Researcher: The target is a DUF6318 domain-containing protein from an unclassified Cellulomonas.

Target sequence: MSPTAAPSSTPASATPTAAAVANPTLGPLPDGVAPARPAALDQPPTLDGAKAVAAYFLLLYPYAYQTGDLSAWNALAHPDCNFCASVRTHVSEATSVGRHTVGGAFTITAVKGTEVTPGKFFDIQVTSEGATSQVVITAGAVVKDQPAGRYESDIVVLFEDGTWRVRGVQPKQAE

Starting binder: DDDEIFDAVEKVLSSMENVSYRLIRDPKGDLFVEINGKTYRIIAYRAGDNILVSIHSEDDDDDPLAVWYVTKDGEVHEIQ

This is the structural model for those sequences.
């Protein structure tokens, strides 16, 4: 007479495993929350600074798709960075038709690098995981689902005339 | 290993379509390439399992004109 059988459907409440977060600048960040500007942007160039700039730039990627806010992205994009231009175009096109992304937060799990030319040219390798995401229209209807992924990215970071720039990004899906 | 680095540089240069080139090593071991009559500096080094190769104006190695990596399987990928 009171058979309340819970459906055995597994709710998709993936318990958010507190990623073993030792550094809040590595993500994940909540949707729509801009990553904090690293102090390195205002400091003399070092390898550790270039690593921080590269990590910051990658965290801006999901933020840009989530919000349409390209201001920090464009401030770091080198004019010759084709990856940077592609993201700018795709985000602008999505915004123009009332679309944005929900989810897709990045978690950065490793950052390594080399100071190729002292104080000027840095080659940074970032390992990251991207959460699942959905492209939605303004009313919230889902128009596309995008799977989680794991990536190893090479990022060329330059320091030119007192300014950090991302010169190129080569993502590679891991696994 | 200088031989592996040299081979990676050759792989990058040979991947360029319709380009005549001549690789030059000076007595100090610095690498240059002549492409279509102009000389460029090459920086190449092992980065983990890959070799990074960058090309620069002859007198300016601060800002690369292009950057590639070569995998241990010999694949050439430009960082764009």
């Amino acid at each position: 007479m009171s058979p309340t059988a819970a459906p055995s459907s597994t709710p998709a409440s993936a318990t958010p495993t507190a990623a073993a977060v030792a550094n809040p600048t590595l993500g994940p960040l909540p949707d729509g929350v801009a990553p904090a500007r690293p102090a390195a942007l205002d400091q003399p160039p070092t390898l550790d600074g270039a690593k921080a700039v590269a990590a910051y730039f990658l965290l801006l990627y999901p933020y840009a798709y989530q919000t349409g806010d390209l201001s920090a992205w464009n401030a770091l994009a080198h004019p010759d960075c084709n990856f940077c231009a592609s993201v700018r175009t795709h985000v602008s096109e999505a915004t123009s038709v009332g679309r944005h992304t929900v989810g897709g937060a990045f978690t950065i799990t490793a950052v390594k690098g080399t100071e190729v030319t002292p104080g000027k040219f840095f080659d940074i390798q970032v390992t990251s995981e991207g959460a699942t995401s959905q492209v939605v229209i303004t009313a919230g209807a889902v128009v596309k689902d995008q799977p989680a992924g794991r990536y190893e990215s090479d990022i060329v970071v330059l320091f030119e005339d007192g300014t950090w720039r991302v010169r190129g990004v080569q993502p590679k899906q891991a696994e | 290993d200088d031989d592996e680095i040299f081979d990676a540089v050759e792989k990058v240069l040979s991947s360029m379509e319709n380009v005549s080139y001549r690789l030059i090593r000076d007595p100090k071991g610095d690498l240059f390439v002549e492409i279509n009559g102009k000389t460029y500096r090459i920086i190449a080094y092992r980065a983990g399992d890959n070799i990074l190769v960058s090309i620069h104006s002859e007198d300016d190695d601060d800002d690369p004109l292009a950057v590639w990596y070569v995998t241990k399987d010999g694949e050439v990928h430009e960082i764009q």

Modeller: All structures and outcomes here are computational predictions, assessed at the binding interface, not measurements.

Researcher: What does V67K+I79A+Q80L do to the binder? Val67 rests on target Phe121 and Val156, Ile79 covers target Asp154, Val156 and Gly168 to Gln170, and Gln80 makes backbone hydrogen bonds with target Asn82 and Phe83.

Modeller: The design ranks far lower than the start, which remains the template. It has no reliable placement on the target. Putting a charge on a nonpolar patch while shrinking Ile79 may be costly, but the mutations cannot be judged separately.

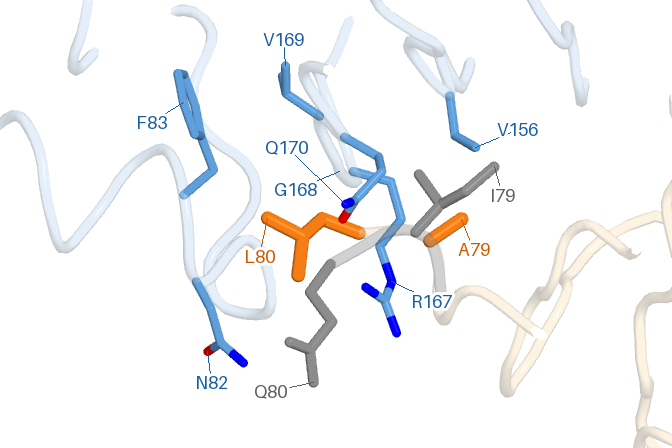
Q80L and I79A overlaid on the earlier pose near target Asn82, Phe83 and Val156, with old side chains gray, new ones orange and target residues blue. In every panel, a dashed line is a polar contact in that particular model; the discussion ignores those that don't recur across predictions.

Researcher: And V67F+E78L? This changes Val67 again, along with binder Glu78, which only grazes target Gln170.

Modeller: The pair is predicted to diminish binding sharply, leaving the pose uncertain. Phenylalanine keeps position 67 nonpolar but may be too bulky, though E78L could also contribute.

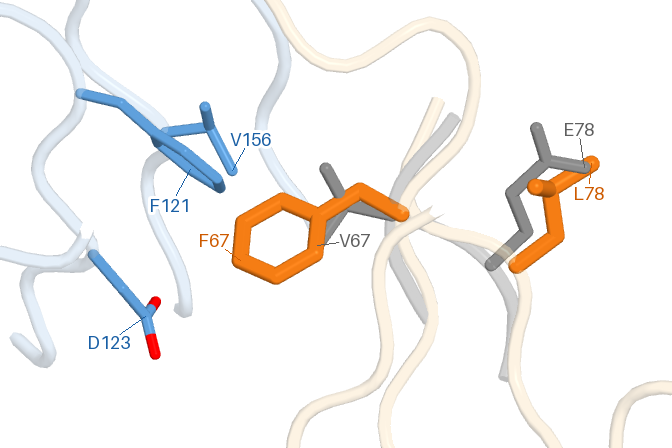
V67F and E78L overlaid on the earlier pose, with target Phe121, Asp123 and Val156.

Researcher: What about I43M+L65E+Q80T? Binder Ile43 lies against target Val116, Leu65 hydrogen-bonds through its backbone to target Arg167, and Gln80 pairs with the target's backbone.

Modeller: It ranks lower, with no dependable pose. Backbone bonds can in principle survive a side-chain swap, so the cause is unclear.

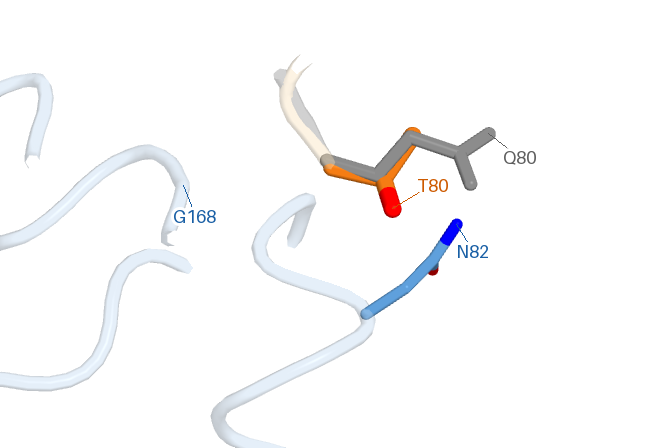
Q80T with target Asn82 and Gly168.

Researcher: How does L52D+D61Y+Q80I fare? Besides Gln80, it replaces binder Leu52, which leans on target Asp123, and Asp61, which brushes target Thr117.

Modeller: Far below the template, and its position on the target is unresolved. Asp52 would face another carboxylate, so repulsion is one plausible contributor.

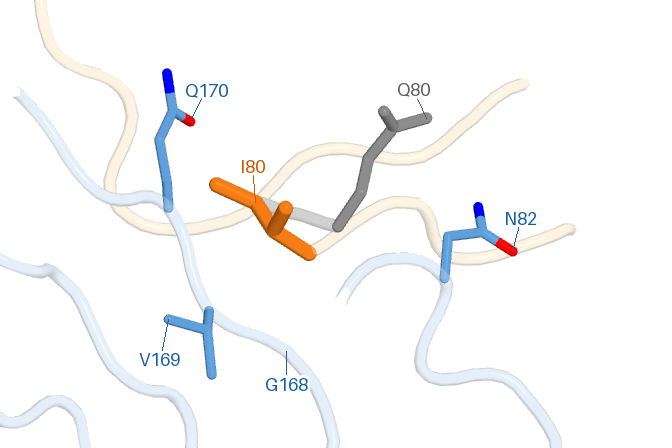
Q80I with target Asn82 and Gly168 to Gln170.

Researcher: What does A47S do alone? Binder Ala47 has no consistent contact with the target.

Modeller: The ranking is essentially unchanged, so the template stays. Ser47 just reaches target Asp123 and Gln125, while binder Asp62 loses contact with target Thr117. The new hydroxyl seems too loosely engaged to matter here.

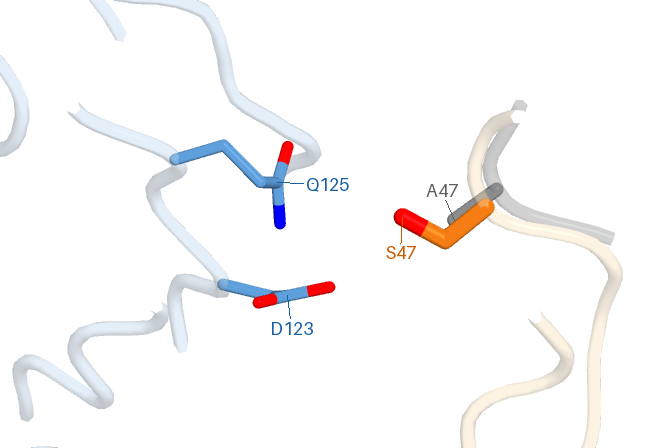
A47S with target Asp123 and Gln125.

Researcher: And I43A+Y45W? Ile43 contacts target Val116, while binder Tyr45 lies over target Thr114 and Val116 and hydrogen-bonds to Asp123.

Modeller: It ranks about level and is not carried forward. Trp45 keeps those interactions and spreads onto target Phe121 and Asp123. Ala43 hardly reaches Val116, and binder Asp62 again leaves target Thr117. The larger ring may offset the smaller neighbour.

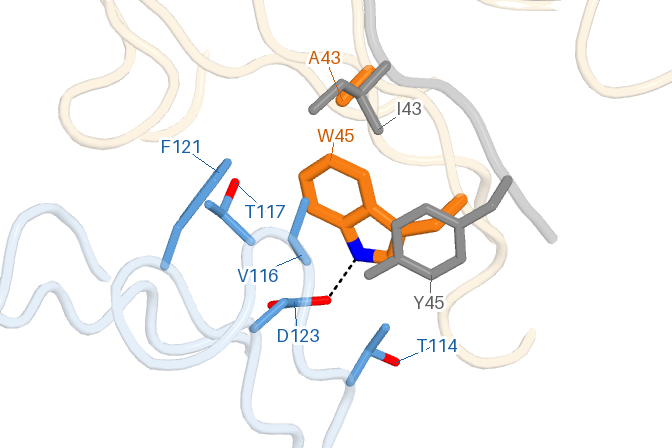
Y45W and I43A with target Thr114, Val116, Phe121 and Asp123.

Researcher: What happens with A47S+D62A+V67I? Ala47 has no steady partner, Val67 meets target Phe121 and Val156, and Asp62 touches target Thr117 and forms a salt bridge with Lys120.

Modeller: This is predicted to boost binding, and it becomes the template. Ser47 now hydrogen-bonds to target Asp123 and Gln125, Ala62 touches Lys120 without the salt bridge, and Ile67 sits on Val156. Binder Tyr45 gains contact with target Asp123 and Gln80 adds a hydrogen bond to target Asn82, while Ile43 and Ile79 lose target Val116 and Asp154, respectively. Since A47S alone is neutral, the other mutations probably matter, perhaps by letting the binder settle differently.

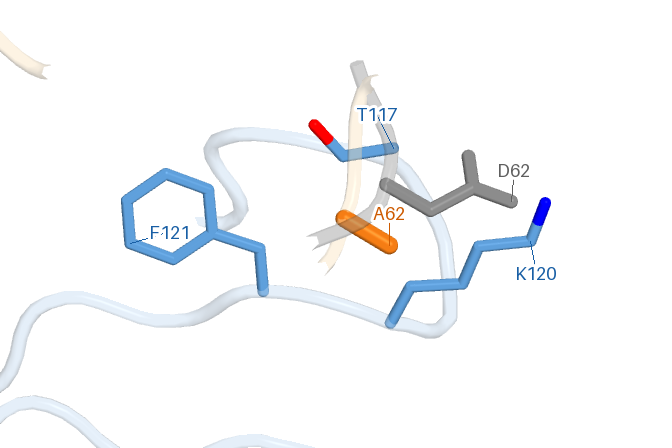
D62A with target Thr117, Lys120 and Phe121.

Researcher: On that template, what does P64R+E78L do? Binder Pro64 rests against target Leu158 and hydrogen-bonds through its backbone to Arg167. Glu78 still skims target Gln170.

Modeller: The design ranks much lower and has no well-defined pose. Losing proline could loosen the loop, although this pair cannot show which mutation is responsible.

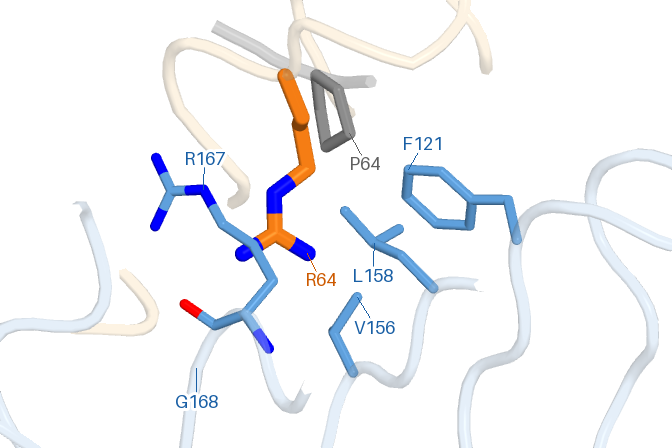
P64R with target Phe121, Leu158 and Arg167.

Researcher: What about L52Y, changing only the leucine beside target Asp123?

Modeller: That is predicted to diminish binding greatly, and the binder cannot be placed with confidence. Leucine's size and nonpolar character probably suit this spot, whereas a rigid ring with a hydroxyl may not fit.

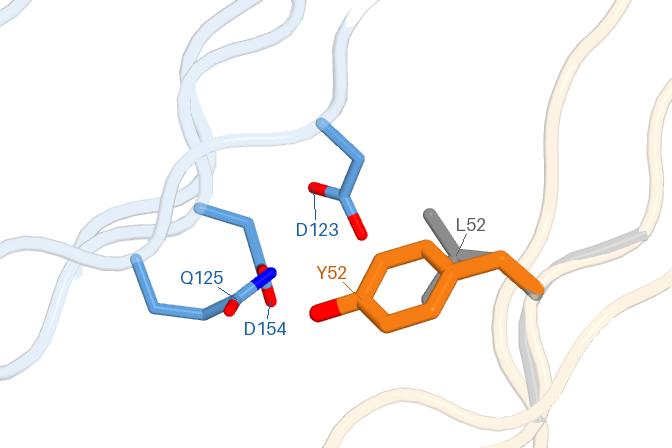
L52Y overlaid on the earlier pose, with target Asp123, Gln125 and Asp154.

Researcher: And S54L+D61Y+P64D? Binder Ser54 contacts target Phe121. Asp61 now lies against target Thr117, with a backbone hydrogen bond to it and a salt bridge to Lys120. Pro64 meets target Leu158 and Arg167.

Modeller: It ranks far lower, without a trustworthy pose. Crowding at Phe121, the missing salt bridge and a looser loop are all possible causes.

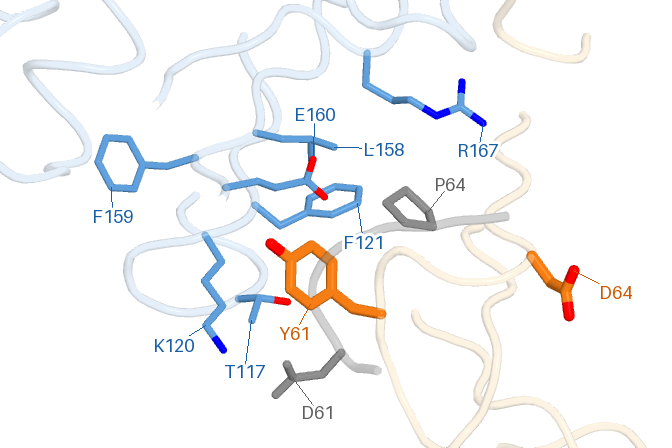
D61Y and P64D with target Thr117, Lys120, Leu158 and Arg167.

Researcher: How does P64R fare by itself, replacing the proline at target Leu158 and Arg167?

Modeller: Predicted binding is greatly diminished and the pose is again uncertain, so P64R does not need E78L to cause a drop. With designs carrying either arginine or aspartate here ranking far lower, the likely need is for proline's rigid, nonpolar ring.

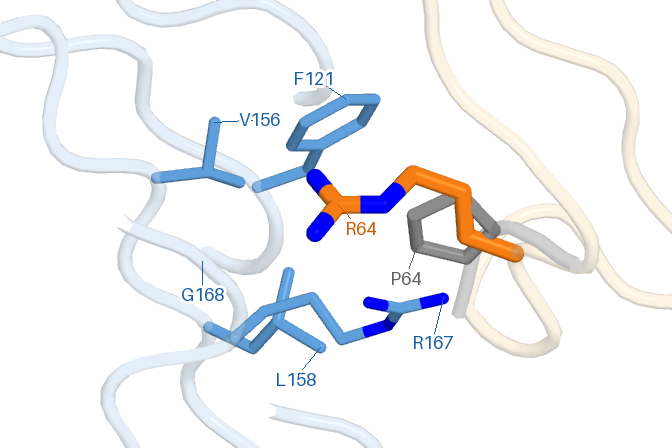
P64R overlaid on the earlier pose, with target Phe121, Leu158 and Arg167.

Researcher: What does D63N do? Binder Asp63 sits close to target Glu160, which is also negatively charged.

Modeller: The design ranks higher and takes over as the template. Asn63 hydrogen-bonds to Glu160. An amide of nearly the same size presumably turns repulsion into attraction without disturbing the loop.

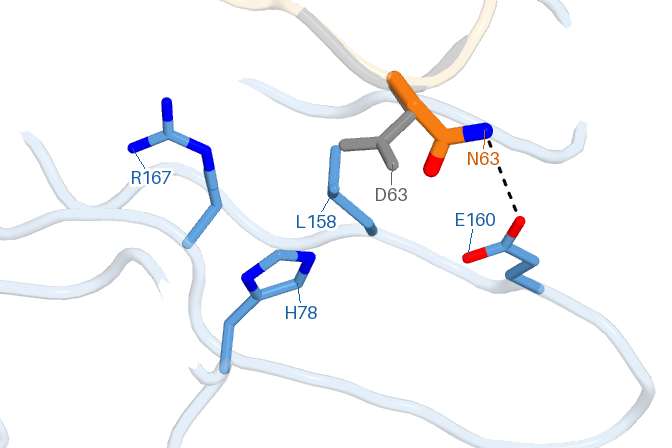
D63N with target Leu158, Glu160 and Arg167.

Researcher: What about L52R+S54I+D61Y? Leu52 adjoins target Asp123, Ser54 meets target Phe121, and Asp61 keeps its contact and backbone bond with target Thr117.

Modeller: It ranks far lower, with no credible placement. Arginine might seem a natural partner for Asp123, yet designs with aspartate, tyrosine or arginine at 52 all fall steeply. That suggests fit matters more than charge, though only tyrosine appears alone.

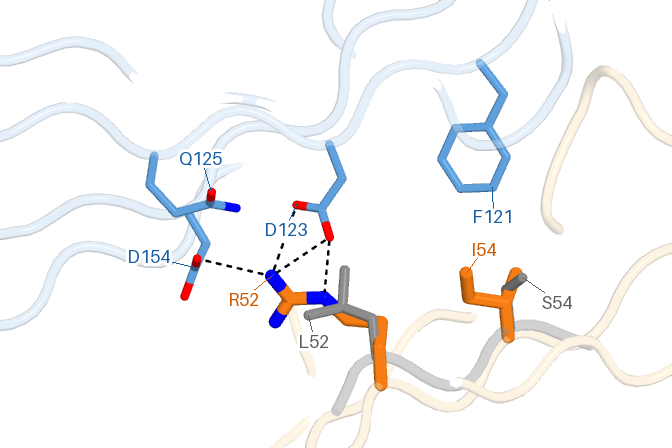
L52R and S54I with target Phe121, Asp123 and Asp154.

Researcher: And R46P+N50R? Binder Arg46 has no stable target contact, and Asn50 lightly touches target Lys172.

Modeller: Together they are predicted to boost binding, giving a new template. Arg50 forms a salt bridge with target Asp154, and Pro46 grazes target Thr114. Binder Ser47 gains contact and a hydrogen bond with Thr114 but loses a hydrogen bond to target Gln125. Leu52 reaches target Val116, while Tyr45 gives up close contact with target Val116 and Asp123. The salt bridge is a plausible explanation, but proline may also help by reshaping the strand.

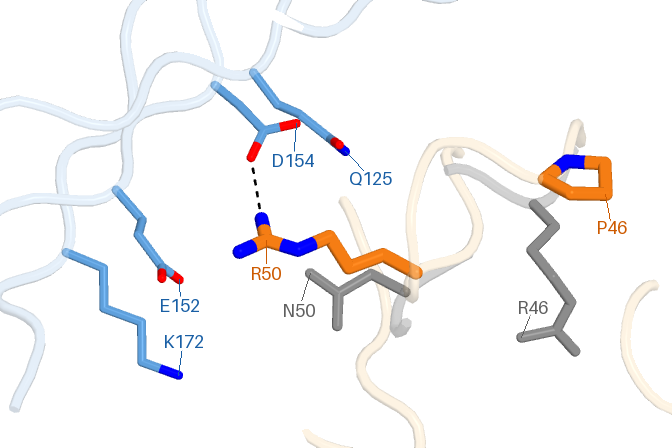
N50R and R46P with target Gln125, Glu152, Asp154 and Lys172.

Researcher: What does I43S do? Ile43 now makes only glancing contact with target Val116 and Thr117.

Modeller: It ranks lower and is not kept. Ser43 still skims Val116, but binder Leu52 loses its contact there. Isoleucine may support that neighbouring packing, a role Trp45 could have covered in the design with Ala43.

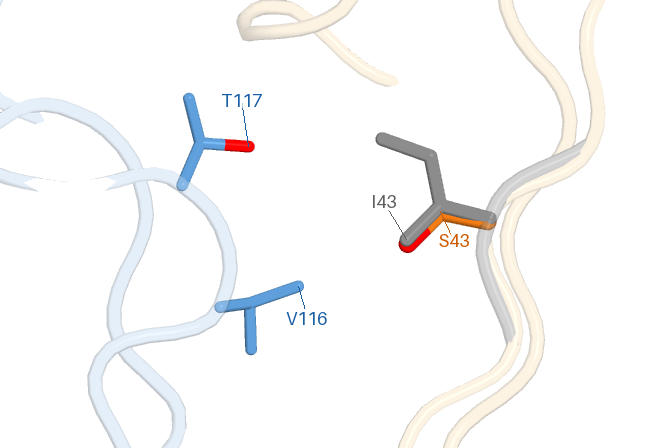
I43S with target Val116 and Thr117.

Researcher: Which design is best overall?

Modeller: The one carrying R46P+A47S+N50R+D62A+D63N+V67I. It ranks far higher than the start, and its interface is predicted with confidence.

Final binder: DDDEIFDAVEKVLSSMENVSYRLIRDPKGDLFVEINGKTYRIIAYPSGDRILVSIHSEDDDANPLAIWYVTKDGEVHEIQ

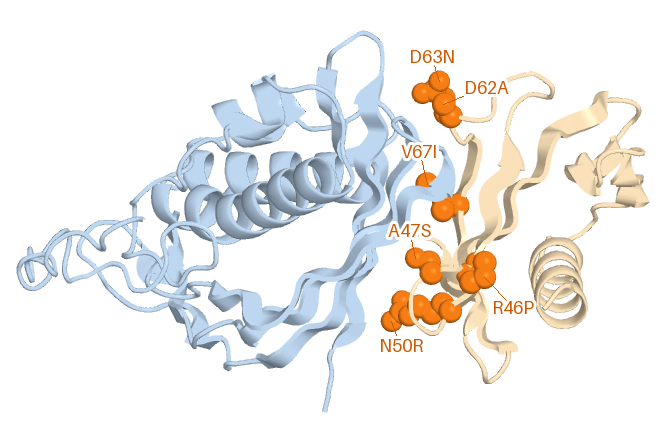
The whole final complex, with the target pale blue, the binder pale orange and side chains that differ from the start as orange spheres.

Researcher: So what does this target want from a binder?

Modeller: The predictions favor closely fitted nonpolar side chains on the target's strands: binder Leu52 against target Val116, Phe121 and Asp123, Pro64 against target Phe121 and Leu158, and Ile67 and Ile79 at target Val156. Binder Ser54 and His56 also meet Phe121, Tyr69 covers target Asp154 and Gln170, and position 45 accommodates an aromatic ring by target Thr114.

The target's acidic residues appear to suit hydrogen-bond donors or positive charge: binder Ser47 at Asp123, Arg50 at Asp154 and Asn63 at Glu160. Only the asparagine shows a gain on its own. The best design also keeps backbone hydrogen bonds from binder Asp61 to target Thr117, Pro64 and Leu65 to target Arg167, and Gln80 to target Asn82 and Phe83.

The predictions argue most directly against tyrosine at 52, arginine at 64, serine at 43 and a negative charge at 63. Charges at 52 or 67, bulky residues at 54, 61 or 67, and replacing Glu78, Ile79 or Gln80 also look unfavorable, but that evidence comes only from combined mutations.